The target is a rhodanese-related sulfurtransferase from Bacteroidota.

Target sequence: MEVIKWLENWYQLHCDGDWEHSYGVKIETIDNPGWNVKIHLADTSLENLHVEYSLLEISETDWYGYSIKNGMFNAAGDPTKLLFLIDLFKGIVEENK

Starting antibody Fv, numbered sequentially along each chain: VH: QVQLVQSGAEVKKPGASVKVSCKAFGYTFLFYDIHWVRQAPGQGLEWVGWINPYSGKTNYAQKFQGRVTMTRDTSISTAYMELSRLRSDDTAVYYCARQYIPPTENRTLAYWGQGTMVTVSS VL: DIQMTQSPSSVSASVGDRVTIACRASQSIGSVLNWYQQRPGKAPQLLIYAASNLRSGVPSRFSGSGSGTDFTLTINSLQPEDFATYYCQQGYSESLTFGGGTKLEIK

Here is the predicted structure of the unmutated complex.
């Protein structure tokens, strides 16, 4: 799996001596249970993208959702979805270069 | 690069059914809705419906309710549209198109297949 | 369903002209309005999304504006390759609708 290495590179490319002191990437568990992935988009090519939240749920154990608002990618998913959520972010970044 | 490749032209008689396929390349199939849009000869674009590949949920234009079924096979990254009880005014080019952003309220059709001509004649 | 009305249905213009195409929605759709170009015998291609954002690779002579119910597509300095039919489409509703199209013919 290479999506984690992709995220590392994305983060490195946005570290300019200033951005990384106010912004970044946050990955944490949530009480659903599941994962939350938050990525700041300020001063990135995605800063002005607006996507309203949408939940896509097959079952209590198979779900995810995301939004892009106010310069923040904010995604959540069930416990199996960590790499899936990062891959979602990668897909959005690569199509909005 | 994102590409949608559709099945070949079909000639059908009134009352028959047709199933058109749309194979996706160059992206994660599960993340983006697939829409179907048709265009009768010399006419404008008409939205038929969409399918979400992750959930399998569909939404059909009212005109096609009861005659259209959209499905997908995620193992081969392929979406399908089946239209039943065909009549001559269903003669059209049928396009599949992928949404620009993963499922959300801003529904924009960024990538289009080459189209499939379906001809319904006696 | 949200009705999309395009005008004019056709227009003839010369190379170098400025052309404006209008699209009106039957209810407010905010800025969730997309424009497509379709050349004869080809699939439609996305030009502008969310009323005013040019898709990557679209020439800067194309621009879009508007919000609410009234939207415009403008082509500055018309080129021969711009001969095509143009469609607006609302993406606000789960049930998409297209305008009737505007056929642009080069004099």
């Amino acid at each position: 799996m290479e999506v984690i290495k992709w995220l590392e590179n994305w983060y490195q490319l946005h570290c300019d001596g200033d951005w990384e002191h106010s912004y970044g990437v946050k990955i944490e568990t949530i009480d659903n249970p599941g994962w939350n992935v938050k990525i700041h988009l300020a001063d990135t090519s995605l800063e002005n993208l607006h996507v309203e939240y949408s939940l896509l749920e097959i079952s209590e154990t198979d779900w995810y959702g995301y939004s892009i608002k106010n310069g923040m990618f904010n995604a959540a998913g069930d416990p199996t979805k960590l790499l899936f959520l990062i891959d979602l972010f990668k897909g959005i970044v690569e199509e909005n270069k | 690069q994102v590409q949608l490749v559709q099945s070949g032209a079909e000639v059908k008689k009134p009352g028959a059914s047709v199933k058109v396929s749309c194979k996706a390349f160059g992206y994660t199939f599960l993340f983006y809705d697939i829409h179907w849009v048709r265009q009768a000869p010399g006419q404008g674009l008409e939205w038929v419906g969409w399918i979400n590949p992750y959930s399998g949920k569909t939404n059909y234009a009212q005109k096609f309710q009861g005659r259209v079924t959209m499905t997908r096979d995620t193992s081969i990254s392929t979406a399908y549209m089946e239209l039943s009880r065909l009549r001559s005014d269903d003669t059209a080019v049928y396009y599949c198109a992928r949404q620009y952003i993963p499922p959300t309220e801003n529904r924009t059709l960024a990538y289009w297949g080459q189209g499939t001509m379906v001809t319904v004649s006696s | 369903d949200i009705q999309m009305t395009q005008s004019p249905s056709s227009v003839s213009a010369s190379v170098g002209d400025r052309v404006t195409i209008a699209c009106r929605a039957s209810q407010s759709i905010g800025s969730v309005l997309n424009w497509y170009q379709q050349r004869p015998g080809k699939a439609p291609q996305l030009l502008i999304y969310a009323a005013s954002n040019l898709r990557s690779g679209v020439p800067s002579r194309f621009s879009g504006s508007g919000s609410g119910t009234d939207f415009t597509l403008t082509i500055n300095s018309l080129q021969p390759e711009d001969f095509a039919t143009y469609y607006c489409q609302q993406g606000y509703s789960e049930s998409l609708t297209f305008g009737g199209g505007t056929k642009l013919e080069i004099k």

Every structure and binding outcome here comes from prediction, and none has been measured.

## Mutant 1: H:F31W

The mutation H:F31W, in CDR-H1 of the heavy chain (H:), greatly reduces predicted binding. In the parent, H:F31 rests against the target's helical residues F84, D87 and L88 (target residues carry no prefix). With tryptophan, the antibody cannot be placed reliably on the target, perhaps because the double ring is too large for this site.

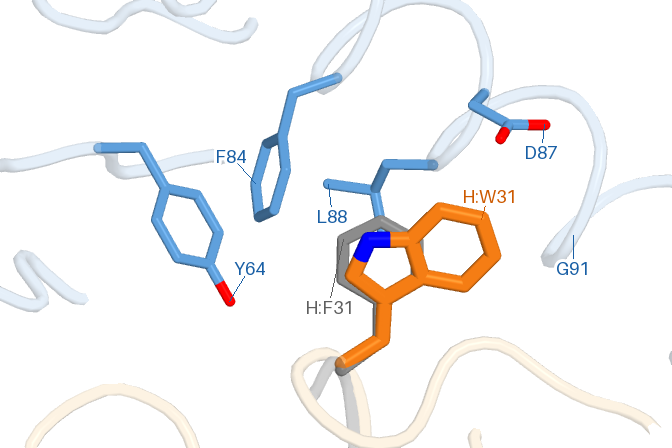
H:F31W is shown with the old side chain in gray, the new one in orange, and target residues Y64, F84, D87, L88 and G91 in blue. Dashes in these pictures mark polar contacts in a single prediction; only those that persist from model to model count as bonds in the text.

## Mutant 2: H:Y54L

In CDR-H2, H:Y54L brings a large predicted loss. The parent's tyrosine lies against target L56, I58, Y64, K81 and F84, and hydrogen-bonds to D62 and the backbone of W63. The mutant has no dependable binding geometry. Leucine is hydrophobic but lacks both the ring and the hydroxyl, and either absence could matter.

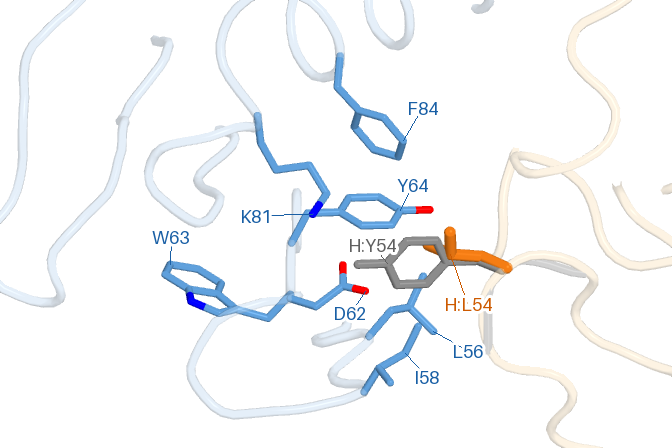
H:Y54L is overlaid on the parent's pose, near target Y64, D62, W63 and F84.

## Mutant 3: H:E105R

Predicted binding is reduced by H:E105R, a charge reversal in CDR-H3. H:E105 lies against target E52, so a positive charge might seem a natural replacement. Yet the arginine finds no stable partner. The glutamate's contact may be worth more than the repulsion costs, and the parent is kept.

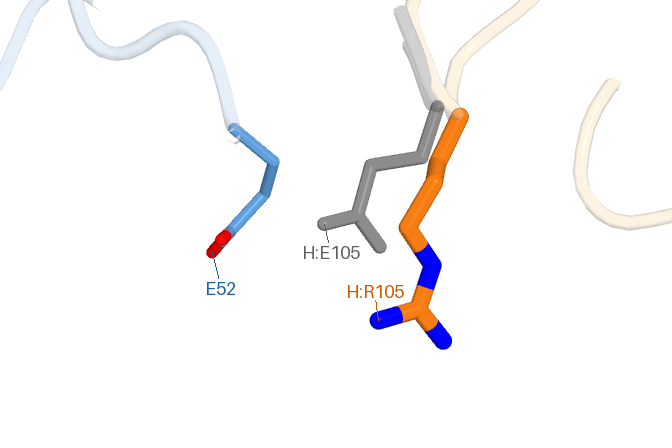
H:E105R is shown with target E52.

## Mutant 4: H:P103S

With H:P103S, also in CDR-H3, predicted binding is improved. The proline leans on target L56, whereas the serine only grazes V51 and Y66. Elsewhere, H:Y100 gains packing against target E95 and H:Y111 a hydrogen bond to it, while H:P102 leaves L88. Removing proline's backbone constraint may let the loop settle more favorably. This mutant becomes the parent.

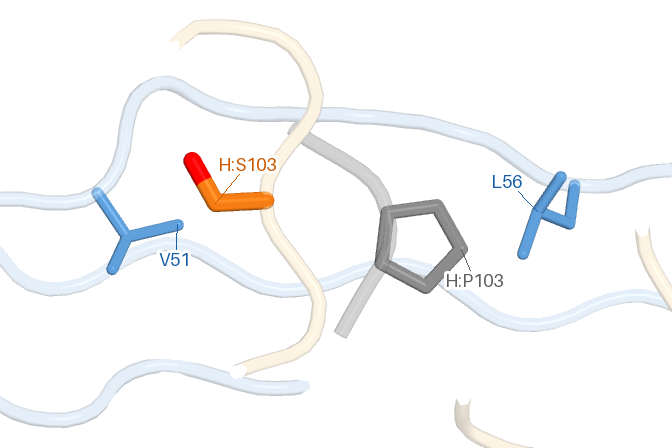
H:P103S is shown with target V51 and L56.

## Mutant 5: H:T28P

A large predicted loss follows H:T28P in CDR-H1. The threonine hydrogen-bonds to D87 on a target helix, and the mutant yields no trustworthy complex. Proline has neither a hydroxyl nor a backbone NH, and it restricts loop shape, so the cause could be the missing bond, a distorted loop or both.

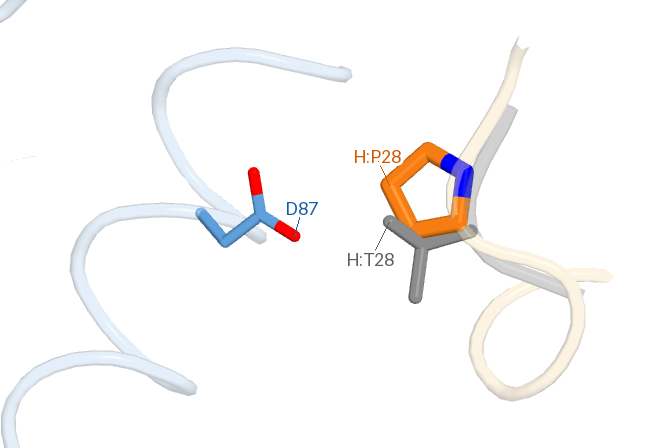
H:T28P is shown with target D87.

## Mutant 6: H:Y54T

H:Y54T, in CDR-H2, sharply reduces predicted binding. In this parent, the tyrosine combines its broad packing with hydrogen bonds to target D62 and the backbones of D62 and W63. The mutant's placement is uncertain. Threonine retains a hydroxyl, but its short side chain probably cannot reach the same partners or fill the ring's space.

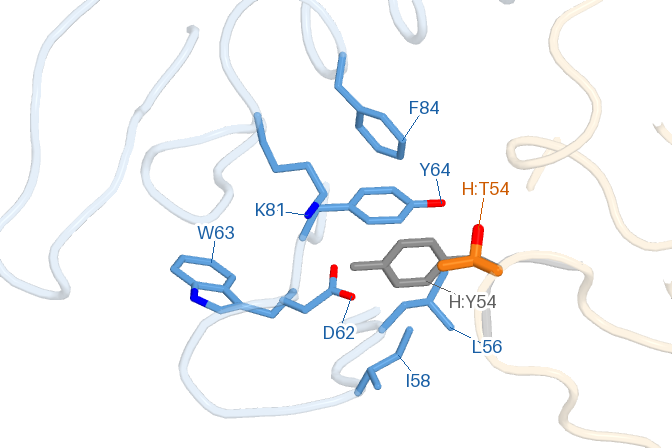
H:Y54T is overlaid on the parent's pose, near target D62, W63, Y64 and K81.

## Mutant 7: H:P102V

The CDR-H3 mutation H:P102V gives a predicted loss. The proline sits against target Y66 and I92, with its backbone hydrogen-bonded to Y66. Valine contacts L49 instead, and H:Y54 loses its bond to the backbone of target D62. Since valine is similar in size and also nonpolar, the result suggests that proline's ring helps position the loop.

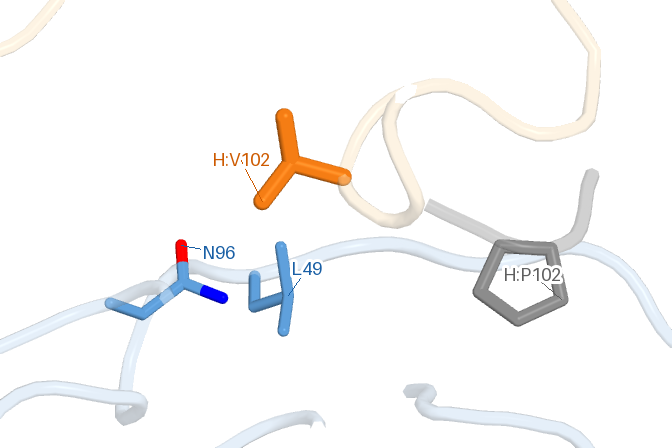
H:P102V is shown with target L49 and N96, with the parent overlaid on the mutant's pose.

## Mutant 8: H:S55G

Predicted binding is essentially unchanged by H:S55G in CDR-H2. Serine and glycine both make only glancing contact with target I58, so the serine hydroxyl appears to contribute little. The mutation is not carried forward.

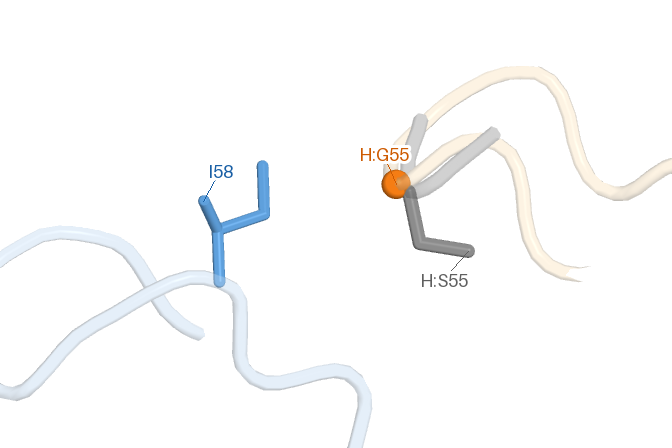
H:S55G is shown with target I58.

## Mutant 9: H:Y54N

With H:Y54N in CDR-H2, predicted binding is greatly reduced. No reliable complex remains to compare with the tyrosine's packing and its bonds to target D62 and W63. Asparagine can donate and accept hydrogen bonds, but polarity seems insufficient without the reach and surface of a ring.

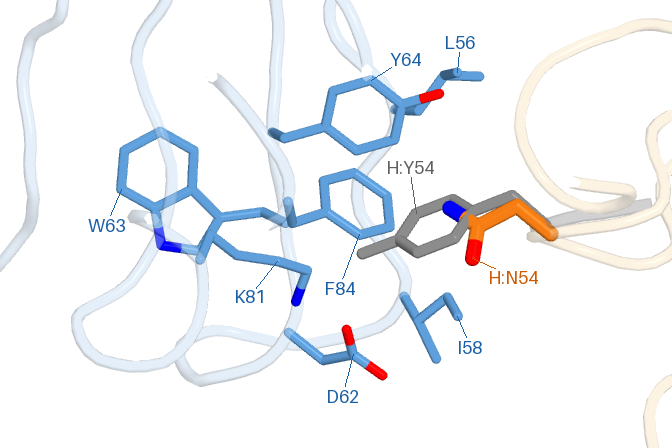
H:Y54N is overlaid on the parent's pose, near target L56, D62, W63 and Y64.

## Mutant 10: H:S55A

H:S55A, in CDR-H2, gives a predicted gain. Like serine, alanine only brushes target I58, and it now also skims E57. Farther away, H:P102 regains contact with target L88, while H:E105 loses a hydrogen bond to the E52 backbone. These contacts do not clearly explain the gain. A methyl group may suit the edge of I58 better than a hydroxyl, while restraining the loop more than glycine does. The mutation joins H:P103S in the parent.

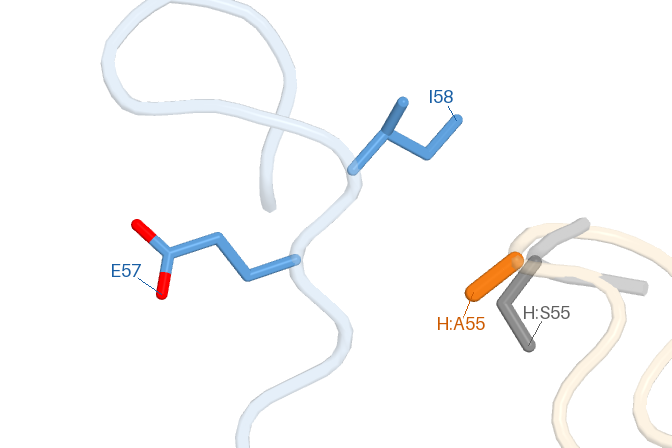
H:S55A is shown with target E57 and I58.

## Mutant 11: H:T104K

In CDR-H3, H:T104K leaves predicted binding about the same. The threonine lightly touches target V51 and E52, whereas the longer lysine lies against S54. H:E105 recovers its bond to the E52 backbone, but H:P102 loses contact with L88. These changes may offset one another, and the parent keeps threonine.

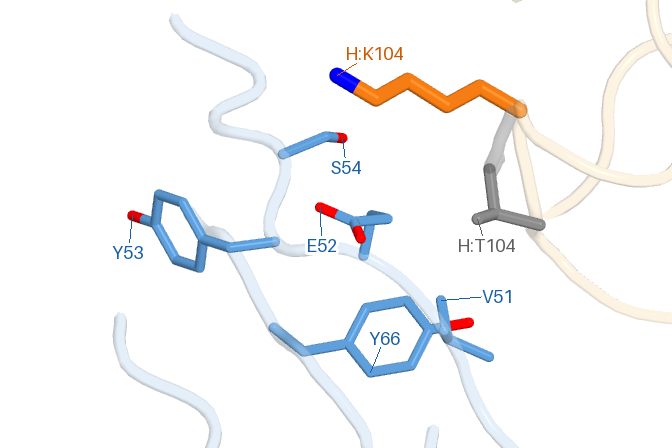
H:T104K is shown with target V51, E52, Y53, S54 and Y66.

## Mutant 12: H:F31H

Predicted binding is improved by H:F31H in CDR-H1. Histidine preserves phenylalanine's contacts with target F84, D87 and L88 and adds a hydrogen bond to the F84 backbone. H:L30 now also meets F84 and H:N52 meets L56, although H:P102 parts from L88. In contrast to bulky tryptophan, a compact polar ring seems able to fit against this helix while bonding to it. The mutation is carried forward.

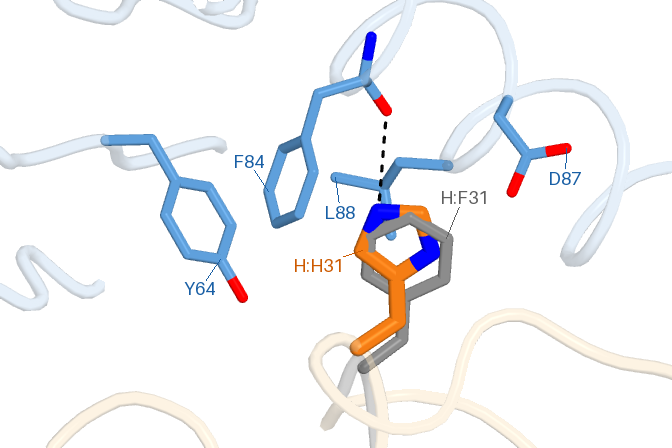
H:F31H is shown with target Y64, F84, D87 and L88.

## Mutant 13: H:Y54W

The CDR-H2 mutation H:Y54W causes a large predicted loss. Tryptophan touches the same target residues as tyrosine: L56, I58, D62, W63, Y64, K81 and F84. However, the hydrogen bonds to D62, K81 and the backbones of D62 and W63 all disappear.

The rest of the interface also shifts. H:H31 gains a hydrogen bond to target D87, H:A55 settles against I58 and H:I101 against V51. Meanwhile, H:N52 leaves L56, and E95 loses both its packing with H:Y100 and its bond to H:Y111. Aromatic packing apparently cannot make up for tyrosine's polar network, though these wider changes may share the blame.

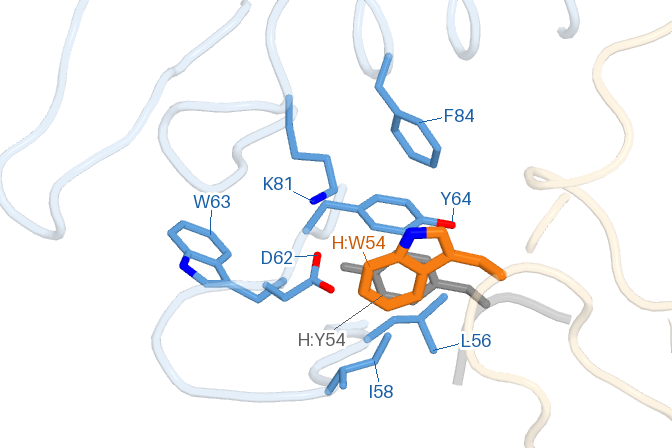
H:Y54W is shown with target L56, I58, D62, W63, Y64, K81 and F84.

## Mutant 14: H:Y54L

Made in the current parent, H:Y54L again strongly reduces predicted binding. The tyrosine's packing and its hydrogen bonds to target D62, W63 and K81 give way to a complex with no well-defined arrangement. The mutations accumulated elsewhere do not appear to have eased the dependence on this side chain.

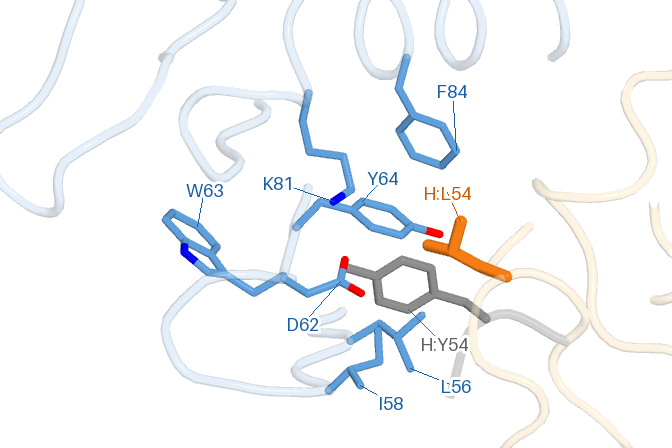
H:Y54L is shown with target L56, I58, D62, W63, Y64, K81 and F84.

## Mutant 15: H:Y100R

A predicted gain comes from H:Y100R in CDR-H3. The tyrosine lies against target E95 and N96, hydrogen-bonding to N96 and the E95 backbone. Arginine keeps only the packing with E95 and the bond to N96, so the contacts alone do not explain the gain. A positive charge beside acidic E95 is a plausible reason, although no salt bridge is seen. This mutant becomes the parent.

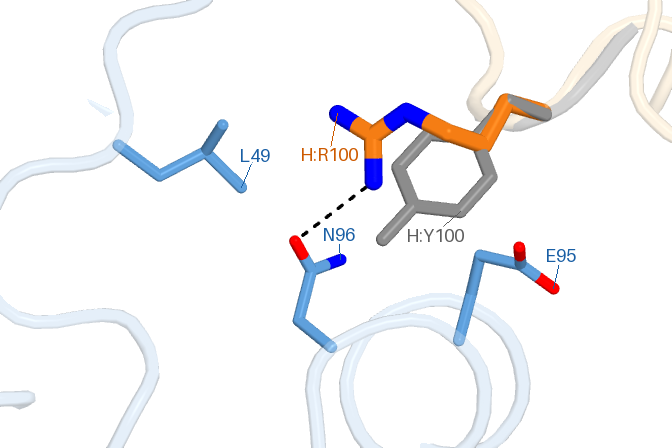
H:Y100R is shown with target L49, E95 and N96.

## Mutant 16: H:P102G

Predicted binding is greatly reduced by H:P102G in CDR-H3. Proline's packing against target Y66 and I92 and its backbone bond to Y66 give way to faint contacts with L49, V51, Y66, I92 and N96. H:E105 loses its packing and backbone bond with E52, and H:Y111 its bond to E95, although H:H31 gains one to D87. Glycine removes nonpolar surface and frees the backbone, which may explain why it fares worse than valine did.

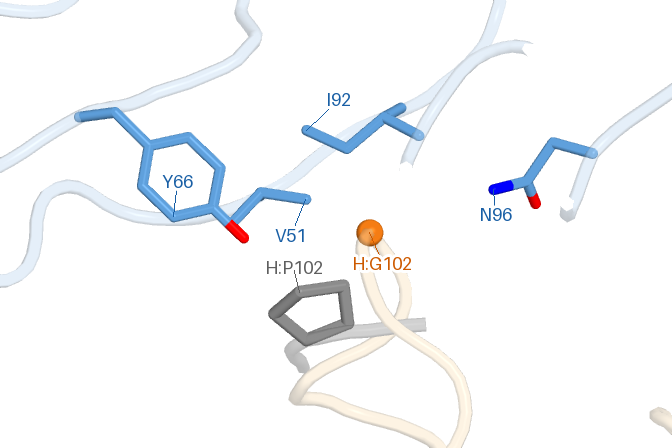
H:P102G is shown with target V51, Y66, I92 and N96, with the parent overlaid on the mutant's pose.

## Mutant 17: H:H31N

In CDR-H1, H:H31N produces a large predicted loss. Asparagine hydrogen-bonds to target D87 and still touches L88, but it gives up histidine's packing against F84 and D87 and the bond to the F84 backbone. Together with the other residues tried here, this suggests that a ring of moderate size matters more than hydrogen bonding alone.

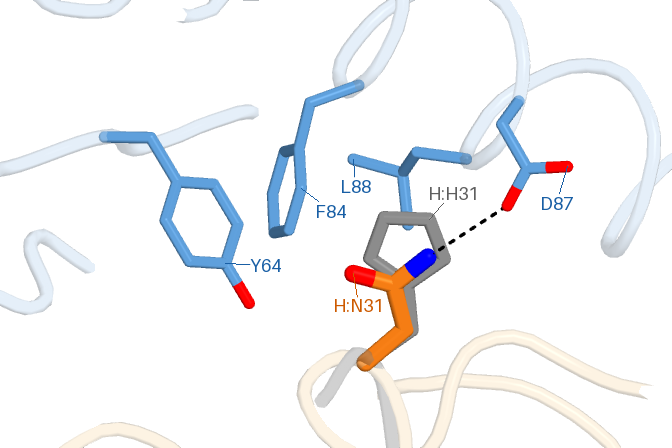
H:H31N is shown with target Y64, F84, D87 and L88.

## The resulting design

The best design is mutant 15, which carries H:F31H+H:S55A+H:Y100R+H:P103S. Its predicted binding is greatly improved over the start, and its interface is modelled with confidence.

Final sequence: VH: QVQLVQSGAEVKKPGASVKVSCKAFGYTFLHYDIHWVRQAPGQGLEWVGWINPYAGKTNYAQKFQGRVTMTRDTSISTAYMELSRLRSDDTAVYYCARQRIPSTENRTLAYWGQGTMVTVSS VL: DIQMTQSPSSVSASVGDRVTIACRASQSIGSVLNWYQQRPGKAPQLLIYAASNLRSGVPSRFSGSGSGTDFTLTINSLQPEDFATYYCQQGYSESLTFGGGTKLEIK

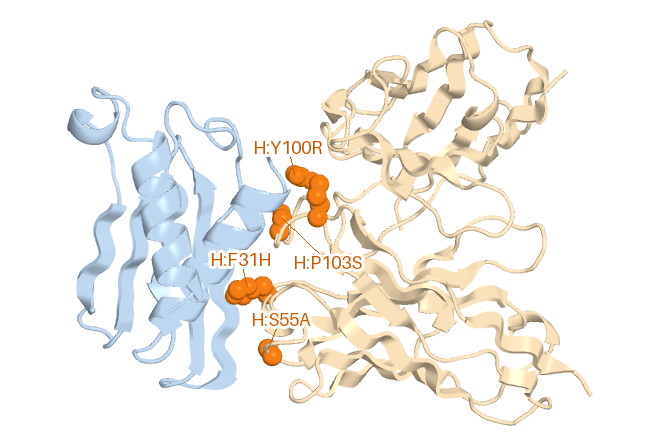
The whole final complex is shown with the target in pale blue, the binder in pale orange, and the side chains that differ from the start as orange spheres.

## What the target wants from a binder

The predictions favor an interface carried by the heavy-chain loops and anchored by H:Y54. Tyrosine here packs between the target's strand residues and helical K81 and F84, while hydrogen-bonding to D62, W63 and K81. At H:31, they favor a compact ring against F84, D87 and L88, with histidine ahead of phenylalanine, supported by the nearby bond from H:T28 to D87. At H:102, they favor proline, set against Y66 and I92.

Around these anchors, the preferred residues are a small nonpolar alanine at H:55, serine over proline at H:103, and arginine at H:100 beside target E95 and N96. H:104 accepts either threonine or lysine.

The changes to avoid, by these predictions, are smaller or larger substitutes for H:Y54, tryptophan or asparagine at H:31, proline at H:28, and valine or glycine at H:102. Glutamate at H:105 is also favored over arginine despite the neighboring target E52: an opposite charge is unlikely to help unless the side chain can stay near its partner.